The starting design is a nanobody modelled against YedF, a putative bacterial sulfur carrier protein, and it sits side-on, using mostly CDR2 and the neighboring framework. Every structure and every effect on binding described here is a computed prediction, not a measurement.

Target: MSQNIVPDFRLDMVGEPCPYPAVATLEAMPQLKKGQILEVVSDCPQSINNIPLDAQNHGYTVLDIQQDGPTIRYLIQR

Starting nanobody: QVQLVESGGGLVQAGGSLRLSCAASGSDSDNKPKGWYRQAPGKERELVAAIFELGVKLYADSVKGRFTISRDNAKNTVYLQMNSLKPEDTAVYYCNFKDLDDEFSLGNDKDYWGKGTPVTVSS

Computed backbone of the complex, before any changes:
Amino acid sequence: MSQNIVPDFRLDMVGEPCPYPAVATLEAMPQLKKGQILEVVSDCPQSINNIPLDAQNHGYTVLDIQQDGPTIRYLIQR
Amino acid sequence: QVQLVESGGGLVQAGGSLRLSCAASGSDSDNKPKGWYRQAPGKERELVAAIFELGVKLYADSVKGRFTISRDNAKNTVYLQMNSLKPEDTAVYYCNFKDLDDEFSLGNDKDYWGKGTPVTVSS
């Protein structure tokens, strides 16, 4: 909470079933310049497994994962 | 060969709205990624919004909640609805259509670009 990272781009996937939040993340990340940060918001439970694994496999850095009830917020750096 | 023509720009007071259109002449690839970029004087061109093959929409943090990208495949047209405009939105707005190649990234040399439509937001 004390960390206040401001993303460069936002991707709202609330209401979308898995695996679409992860698929959308992989579509969006190449659009960022190196070092830019994407915020992804998801409420599908399996995104906690899928998004971090996909980011790691593509060489992106997961800076933060915050869960607030059913909503999970990811900050991913290119 | 695709040619893109932007329209809908102009001068508007802060708090106002504009709707930009980008029409493609020629054959366009259906659901290939499309986007809007802007460039203010003395600044680098920046991505404002994109719409991808599955209809997923990506927005720059500075415009989220105020701008909405959409497309009409029947008309080969992409739109940018700009609400709650601020003076810092002043720029030339360019549309970008992904070429037929199988690359994901917008902003490529191979992509189609419009000539730009200027938007000025006065305070």
């Amino acid at each position: 909470m004390s960390q206040n990272i401001v993303p460069d781009f936002r991707l709202d996937m609330v209401g979308e079933p898995c695996p679409y939040p992860a698929v959308a993340t992989l579509e969006a990340m190449p659009q960022l310049k190196k070092g830019q940060i994407l915020e992804v918001v998801s409420d599908c439970p399996q995104s906690i497994n899928n998004i971090p694994l996909d980011a790691q496999n593509h060489g992106y850095t997961v800076l933060d994962i915050q869960q607030d009830g059913p909503t999970i917020r990811y900050l991913i750096q290119r | 060969q695709v040619q893109l023509v932007e329209s809908g720009g102009g001068l508007v007071q802060a708090g106002g709205s504009l709707r930009l259109s980008c029409a493609a002449s020629g054959s366009d690839s259906d659901n290939k990624p499309k986007g809007w970029y802007r460039q203010a004087p003395g600044k680098e061109r920046e991505l404002v919004a994109a719409i991808f093959e599955l209809g997923v929409k990506l927005y720059a943090d500075s415009v989220k909640g105020r701008f909405t990208i959409s497309r009409d495949n029947a008309k080969n047209t992409v739109y940018l609805q700009m609400n709650s405009l601020k003076p810092e939105d002043t720029a030339v707005y360019y549309c970008n259509f992904k070429d037929l190649d199988d690359e994901f990234s917008l902003g490529n040399d191979k992509d189609y670009w419009g000539k730009g439509t200027p938007v000025t937001v006065s305070s």

Numbering runs sequentially along each chain, not by an antibody scheme. The binder's CDR2 lies across the target's Ala24, Glu27, Ala28 and Gln31, all helical, and the adjacent strand carrying Phe9 and Arg10. Framework Glu44 and Asp61 form salt bridges with the target's Lys33 and Arg10, respectively, while CDR3 backbone hydrogen-bonds to its Gln31.

The first design changes phenylalanine 52 to serine and leucine 58 to isoleucine in CDR2. Phe52 rests on the target's Glu27, Ala28 and Gln31, and Leu58 on its Phe9 and Ala28. Relative to the start, predicted affinity falls sharply. The complex has no reliable pose; lost packing is plausible, but the edits cannot be separated.

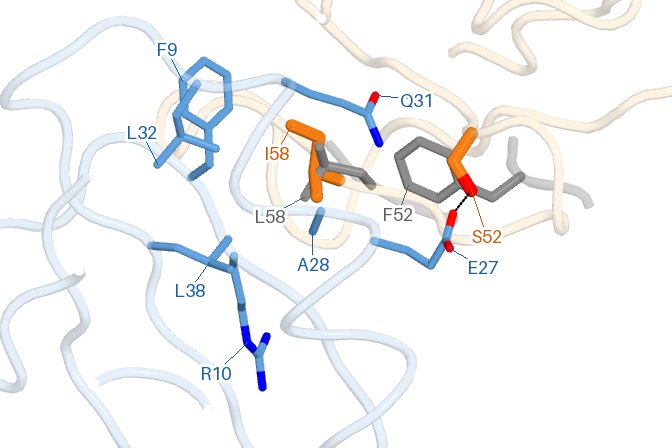
Phenylalanine 52 to serine and leucine 58 to isoleucine near target Phe9, Glu27, Ala28 and Gln31, with old side chains gray, new ones orange and target residues blue. Throughout, dashed lines are the polar contacts of just the one model drawn; the text counts only contacts that most of the models share.

Next, phenylalanine 52 to threonine is paired with lysine 57 to isoleucine, where the lysine grazes the target's Leu11. The prediction is strongly unfavorable. The pose is again uncertain, perhaps because threonine cannot cover the helix as a ring does, though either edit could contribute.

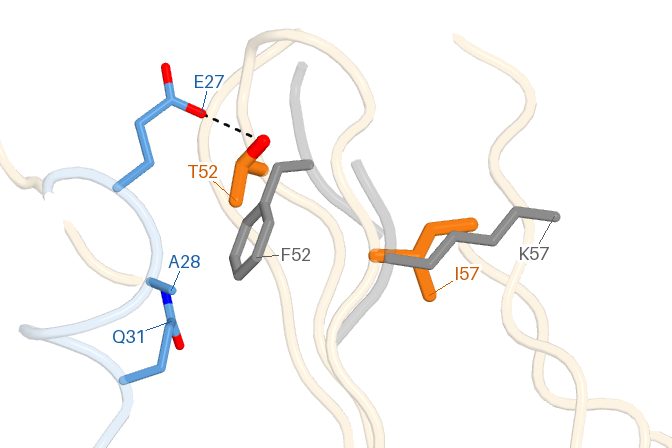
Phenylalanine 52 to threonine and lysine 57 to isoleucine, with target Glu27, Ala28 and Gln31.

Phenylalanine 52 to arginine comes with leucine 54 to tryptophan, at a CDR2 position that brushes the target's Val23 and Glu27. Together they push predicted binding far downward. Arginine could in principle pair with Glu27, but no dependable pose emerges to show that, or to assign blame.

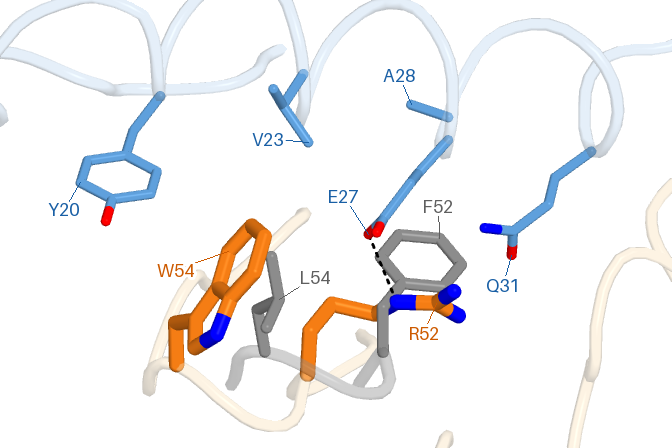
Phenylalanine 52 to arginine and leucine 54 to tryptophan, with target Tyr20, Val23, Glu27 and Gln31.

In CDR3, serine 105 to leucine replaces a residue just touching the target's Gln31. This variant is predicted to perform worse than the start. The leucine finds no steady contact, so it probably adds greasy surface without burying it.

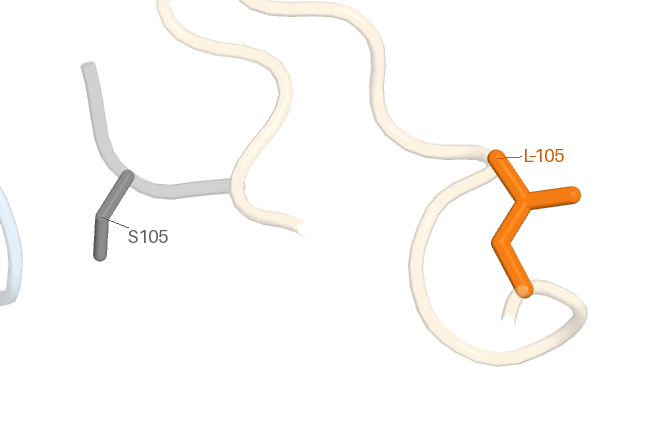
Serine 105 to leucine, with the old binder laid onto the new pose and no target residue close enough to draw.

Tyrosine 59 to valine alters a CDR2 residue whose backbone hydrogen-bonds to that of the target's Arg10. The predicted advantage goes to the starting design. The pose becomes uncertain, and since valine can make the same backbone bond, the contacts do not explain the loss.

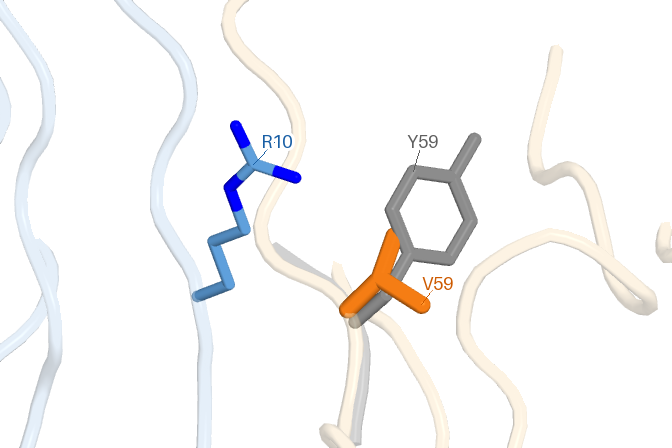
Tyrosine 59 to valine, with target Arg10.

Valine 56 to leucine enlarges a CDR2 side chain lying against the target's Met13 and Ala24. The computed verdict is strongly unfavorable. No convincing pose remains, which suggests there is little room for the extra carbon.

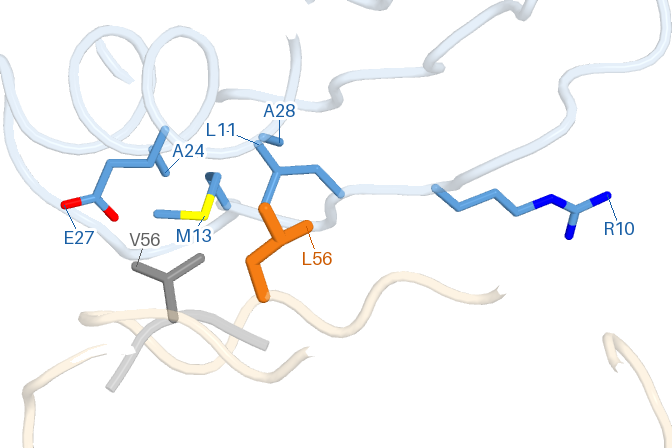
Valine 56 to leucine, with target Leu11, Met13 and Ala24.

Leucine 58 to tyrosine puts a ring where the leucine meets the target's Phe9 and Ala28. Predicted affinity drops far below that of the start. The model cannot settle on a placement; presumably the ring is too large for the space between strand and helix.

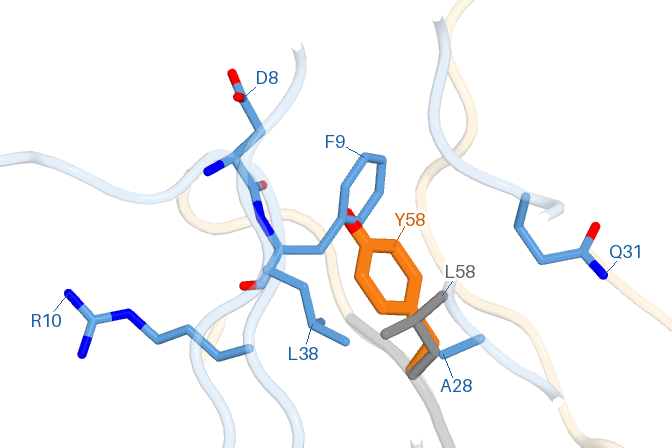
Leucine 58 to tyrosine, laid onto the earlier design's pose, with target Phe9, Ala28 and Gln31.

Leucine 58 to serine puts a small polar group at the same spot. The predicted effect is unfavorable. The pose is unreliable here too, and serine would probably leave the hydrophobic surface of the target's Phe9 poorly covered.

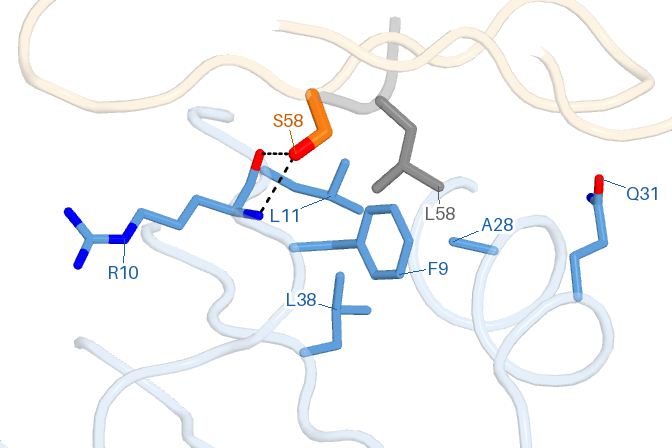
Leucine 58 to serine, with target Phe9, Ala28 and Gln31.

Leucine 54 to arginine revisits the position that brushes the target's Val23 and Glu27. It pushes predicted binding upward, making this the best design so far. Arg54 packs against the target's Tyr20, and that added contact is the likely gain; no salt bridge appears.

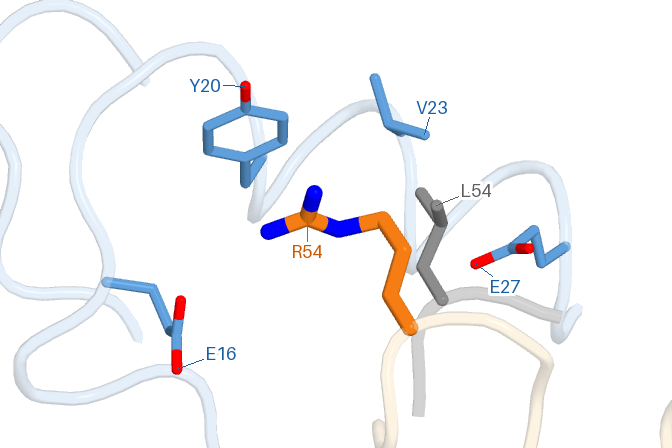
Leucine 54 to arginine, with target Glu16, Tyr20, Val23 and Glu27.

With Arg54 kept, leucine 58 to lysine replaces a side chain now touching the target's Phe9, Ala28 and Gln31. The variant is predicted to perform much worse than the best design so far. It has no trustworthy pose, plausibly because a charge is costly to bury in this largely nonpolar spot.

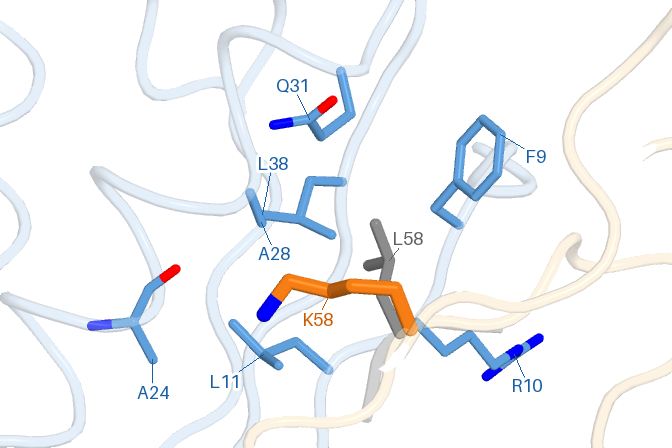
Leucine 58 to lysine, laid onto the earlier design's pose, with target Phe9, Ala28 and Gln31.

Valine 56 to alanine trims the side chain facing the target's Met13 and Ala24. The variant takes a large predicted advantage and is carried forward. Ala56 keeps the Met13 contact and gives up Ala24. Given the leucine result, I suspect a tight site where less bulk lets CDR2 seat more comfortably.

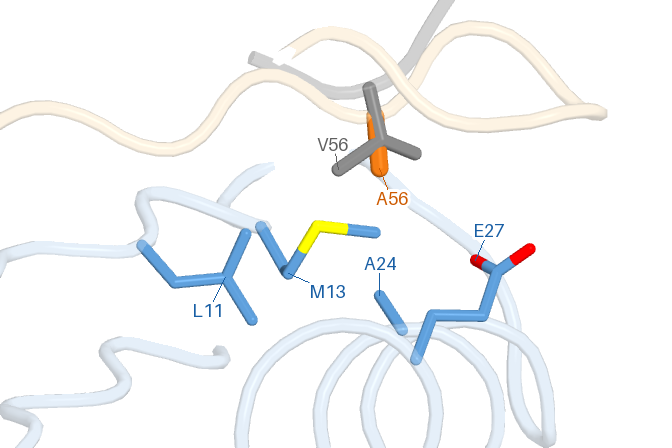
Valine 56 to alanine, with target Leu11, Met13 and Ala24.

Alanine 56 to glycine removes the methyl group resting on the target's Met13. The computed call is strongly unfavorable. Gly56 only skims the target's Leu11 and Met13. The binder's Phe52 gains Leu11, but both it and Leu58 lose Gln31, and the Asp61 salt bridge to the target's Arg10 disappears. The methyl probably both fills the site and steadies the loop.

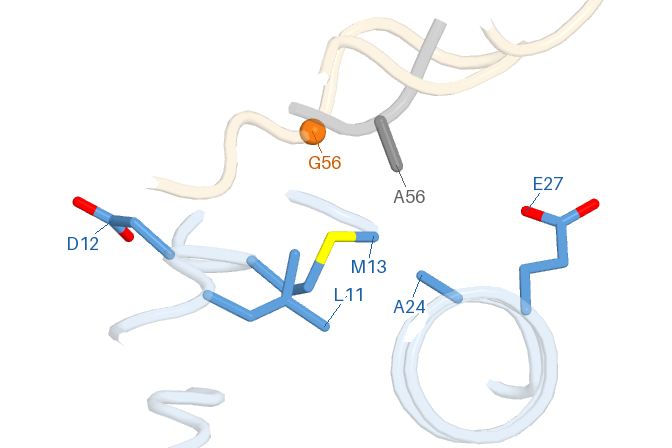
Alanine 56 to glycine, with target Leu11, Met13 and Ala24.

Leucine 106 to glutamate changes a CDR3 residue lying against the target's Gln31. Predicted affinity stays about level with the best design so far, and the edit is not kept. Glu106 makes no lasting contact, so the leucine's packing seems to matter little.

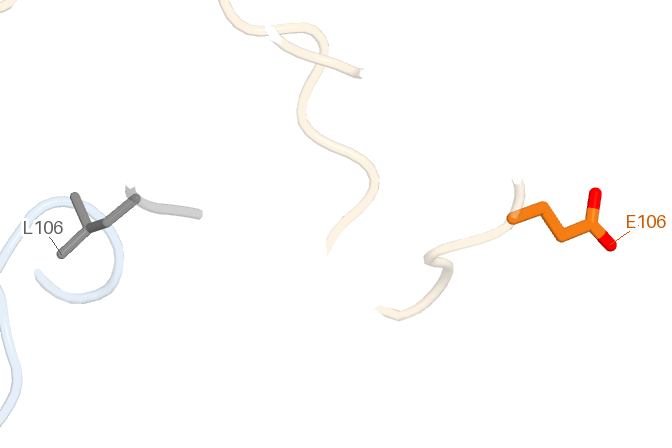
Leucine 106 to glutamate, with the old binder laid onto the new pose and no target residue close enough to draw.

The next design combines lysine 32 to tyrosine in CDR1 with serine 105 to glycine. The lysine has no steady target contact, and the serine grazes the target's Pro30 and Gln31. The prediction is favorable, and both edits are kept. Neither new residue holds a contact, but the binder's Pro33 now packs on the target's Gln31. An indirect adjustment of the loops seems likely, with neither edit separately creditable.

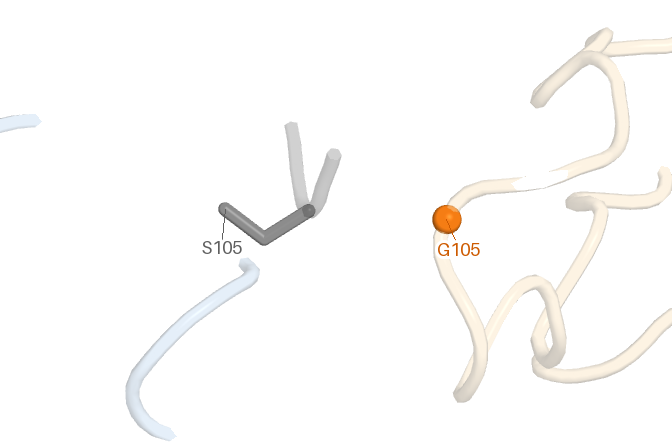
Serine 105 to glycine, with the old binder laid onto the new pose and no target residue close enough to draw.

Lysine 98 to histidine alters a CDR3 residue in slight contact with the target's Gln31. It pushes predicted binding downward. His98 has no steady contact, and the binder's Pro33 loses Gln31, hinting that the lysine helps organize this edge.

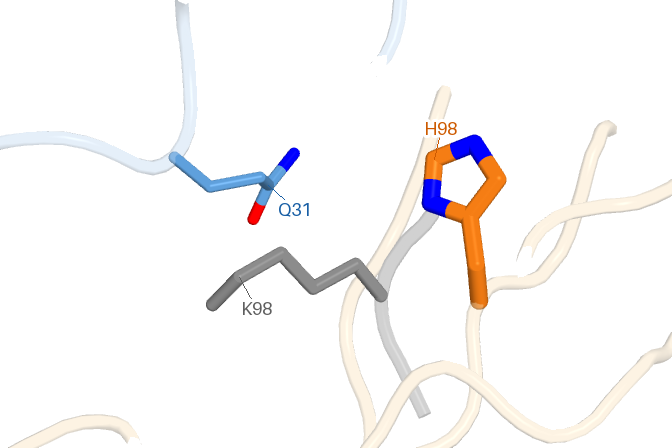
Lysine 98 to histidine, with target Gln31.

Phenylalanine 52 to valine is combined with tyrosine 59 to lysine, changing the ring on the target's helix and the residue backbone-bonded to its Arg10. The variant is predicted to perform far worse than the best design so far. Lys59 keeps the backbone bond, but Val52 reaches only the target's Glu27. The binder's Glu53 moves onto Tyr20, Val23 and Ala24, while Leu58 loses Gln31 and Asp61 its salt bridge. The interface apparently shifts, through either edit or both.

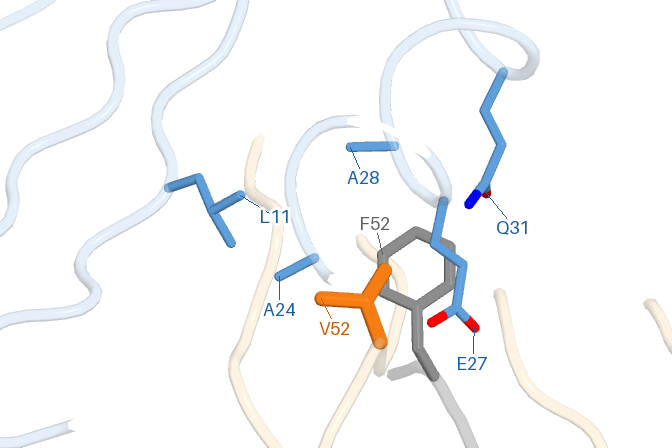
Phenylalanine 52 to valine, with target Ala24, Glu27, Ala28 and Gln31.

Phenylalanine 52 to isoleucine, made alone, replaces the ring covering the target's Glu27, Ala28 and Gln31. The best design so far holds a large predicted advantage. Ile52 touches Ala24 and Glu27 instead, the binder's Pro33 loses Gln31, and its Glu53 comes close to the target's like-charged Glu27. Hydrophobicity alone seems insufficient without the ring's broad, flat shape.

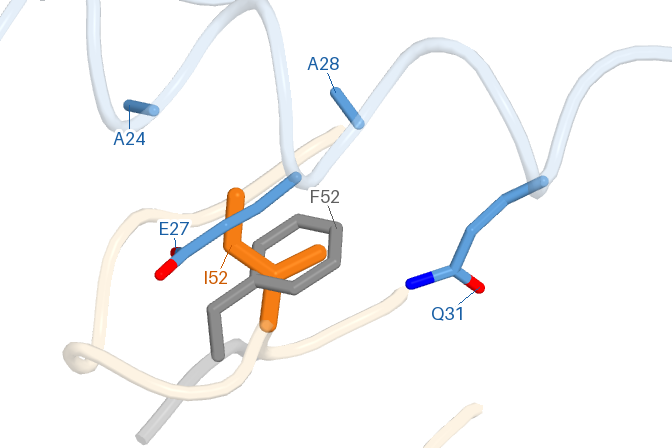
Phenylalanine 52 to isoleucine, with target Ala24, Glu27, Ala28 and Gln31.

Arginine 54 to leucine, at the contact with the target's Tyr20, comes with phenylalanine 104 to aspartate, at a CDR3 position now without a steady contact. The computed call is neutral, and neither edit is kept. Leu54 also packs on Tyr20 in this background, and Asp104 stays free of the target. The arginine's charge may therefore be dispensable, although the edits could offset each other.

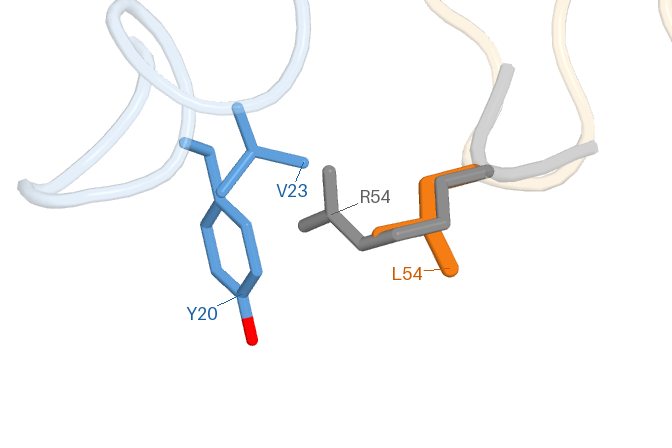
Arginine 54 to leucine, with target Tyr20 and Val23.

The best design overall carries lysine 32 to tyrosine, leucine 54 to arginine, valine 56 to alanine and serine 105 to glycine. It is predicted to bind far better than the start, with a confidently modelled interface.

Final nanobody: QVQLVESGGGLVQAGGSLRLSCAASGSDSDNYPKGWYRQAPGKERELVAAIFERGAKLYADSVKGRFTISRDNAKNTVYLQMNSLKPEDTAVYYCNFKDLDDEFGLGNDKDYWGKGTPVTVSS

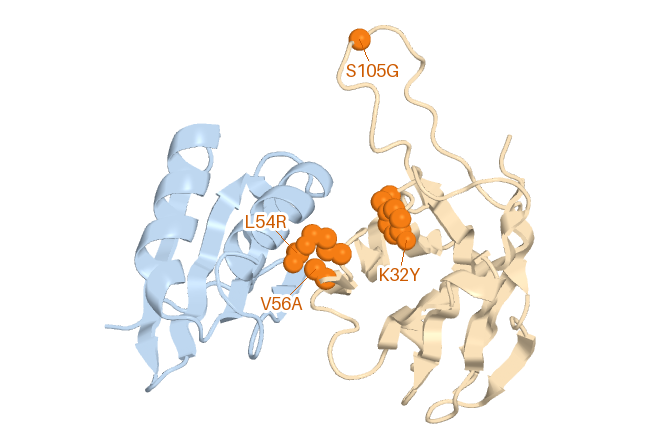
The final complex, with the target pale blue, the binder pale orange and side chains that differ from the start as orange spheres.

The predictions favor a closely fitted CDR2: phenylalanine at 52 over the target's Glu27, Ala28 and Gln31, leucine at 58 against its Phe9 and Ala28, alanine at 56 against its Met13, and a side chain at 54 that reaches its Tyr20. Tyr59, backbone-bonded to the target's Arg10, is best retained, as are Lys98 and the Tyr32 and Gly105 pair that accompanies Pro33 packing on the target's Gln31. The framework adds Leu47 and Ala60 on the target's Phe9, Lys64 on its Arg10, and the Glu44 and Asp61 salt bridges, though none of these was edited. Binder positions 104 and 106 appear to tolerate acidic residues. The predictions disfavor losing the ring at 52, a bulky, small polar or charged residue at 58, leucine at 105, and either extra bulk or glycine at 56.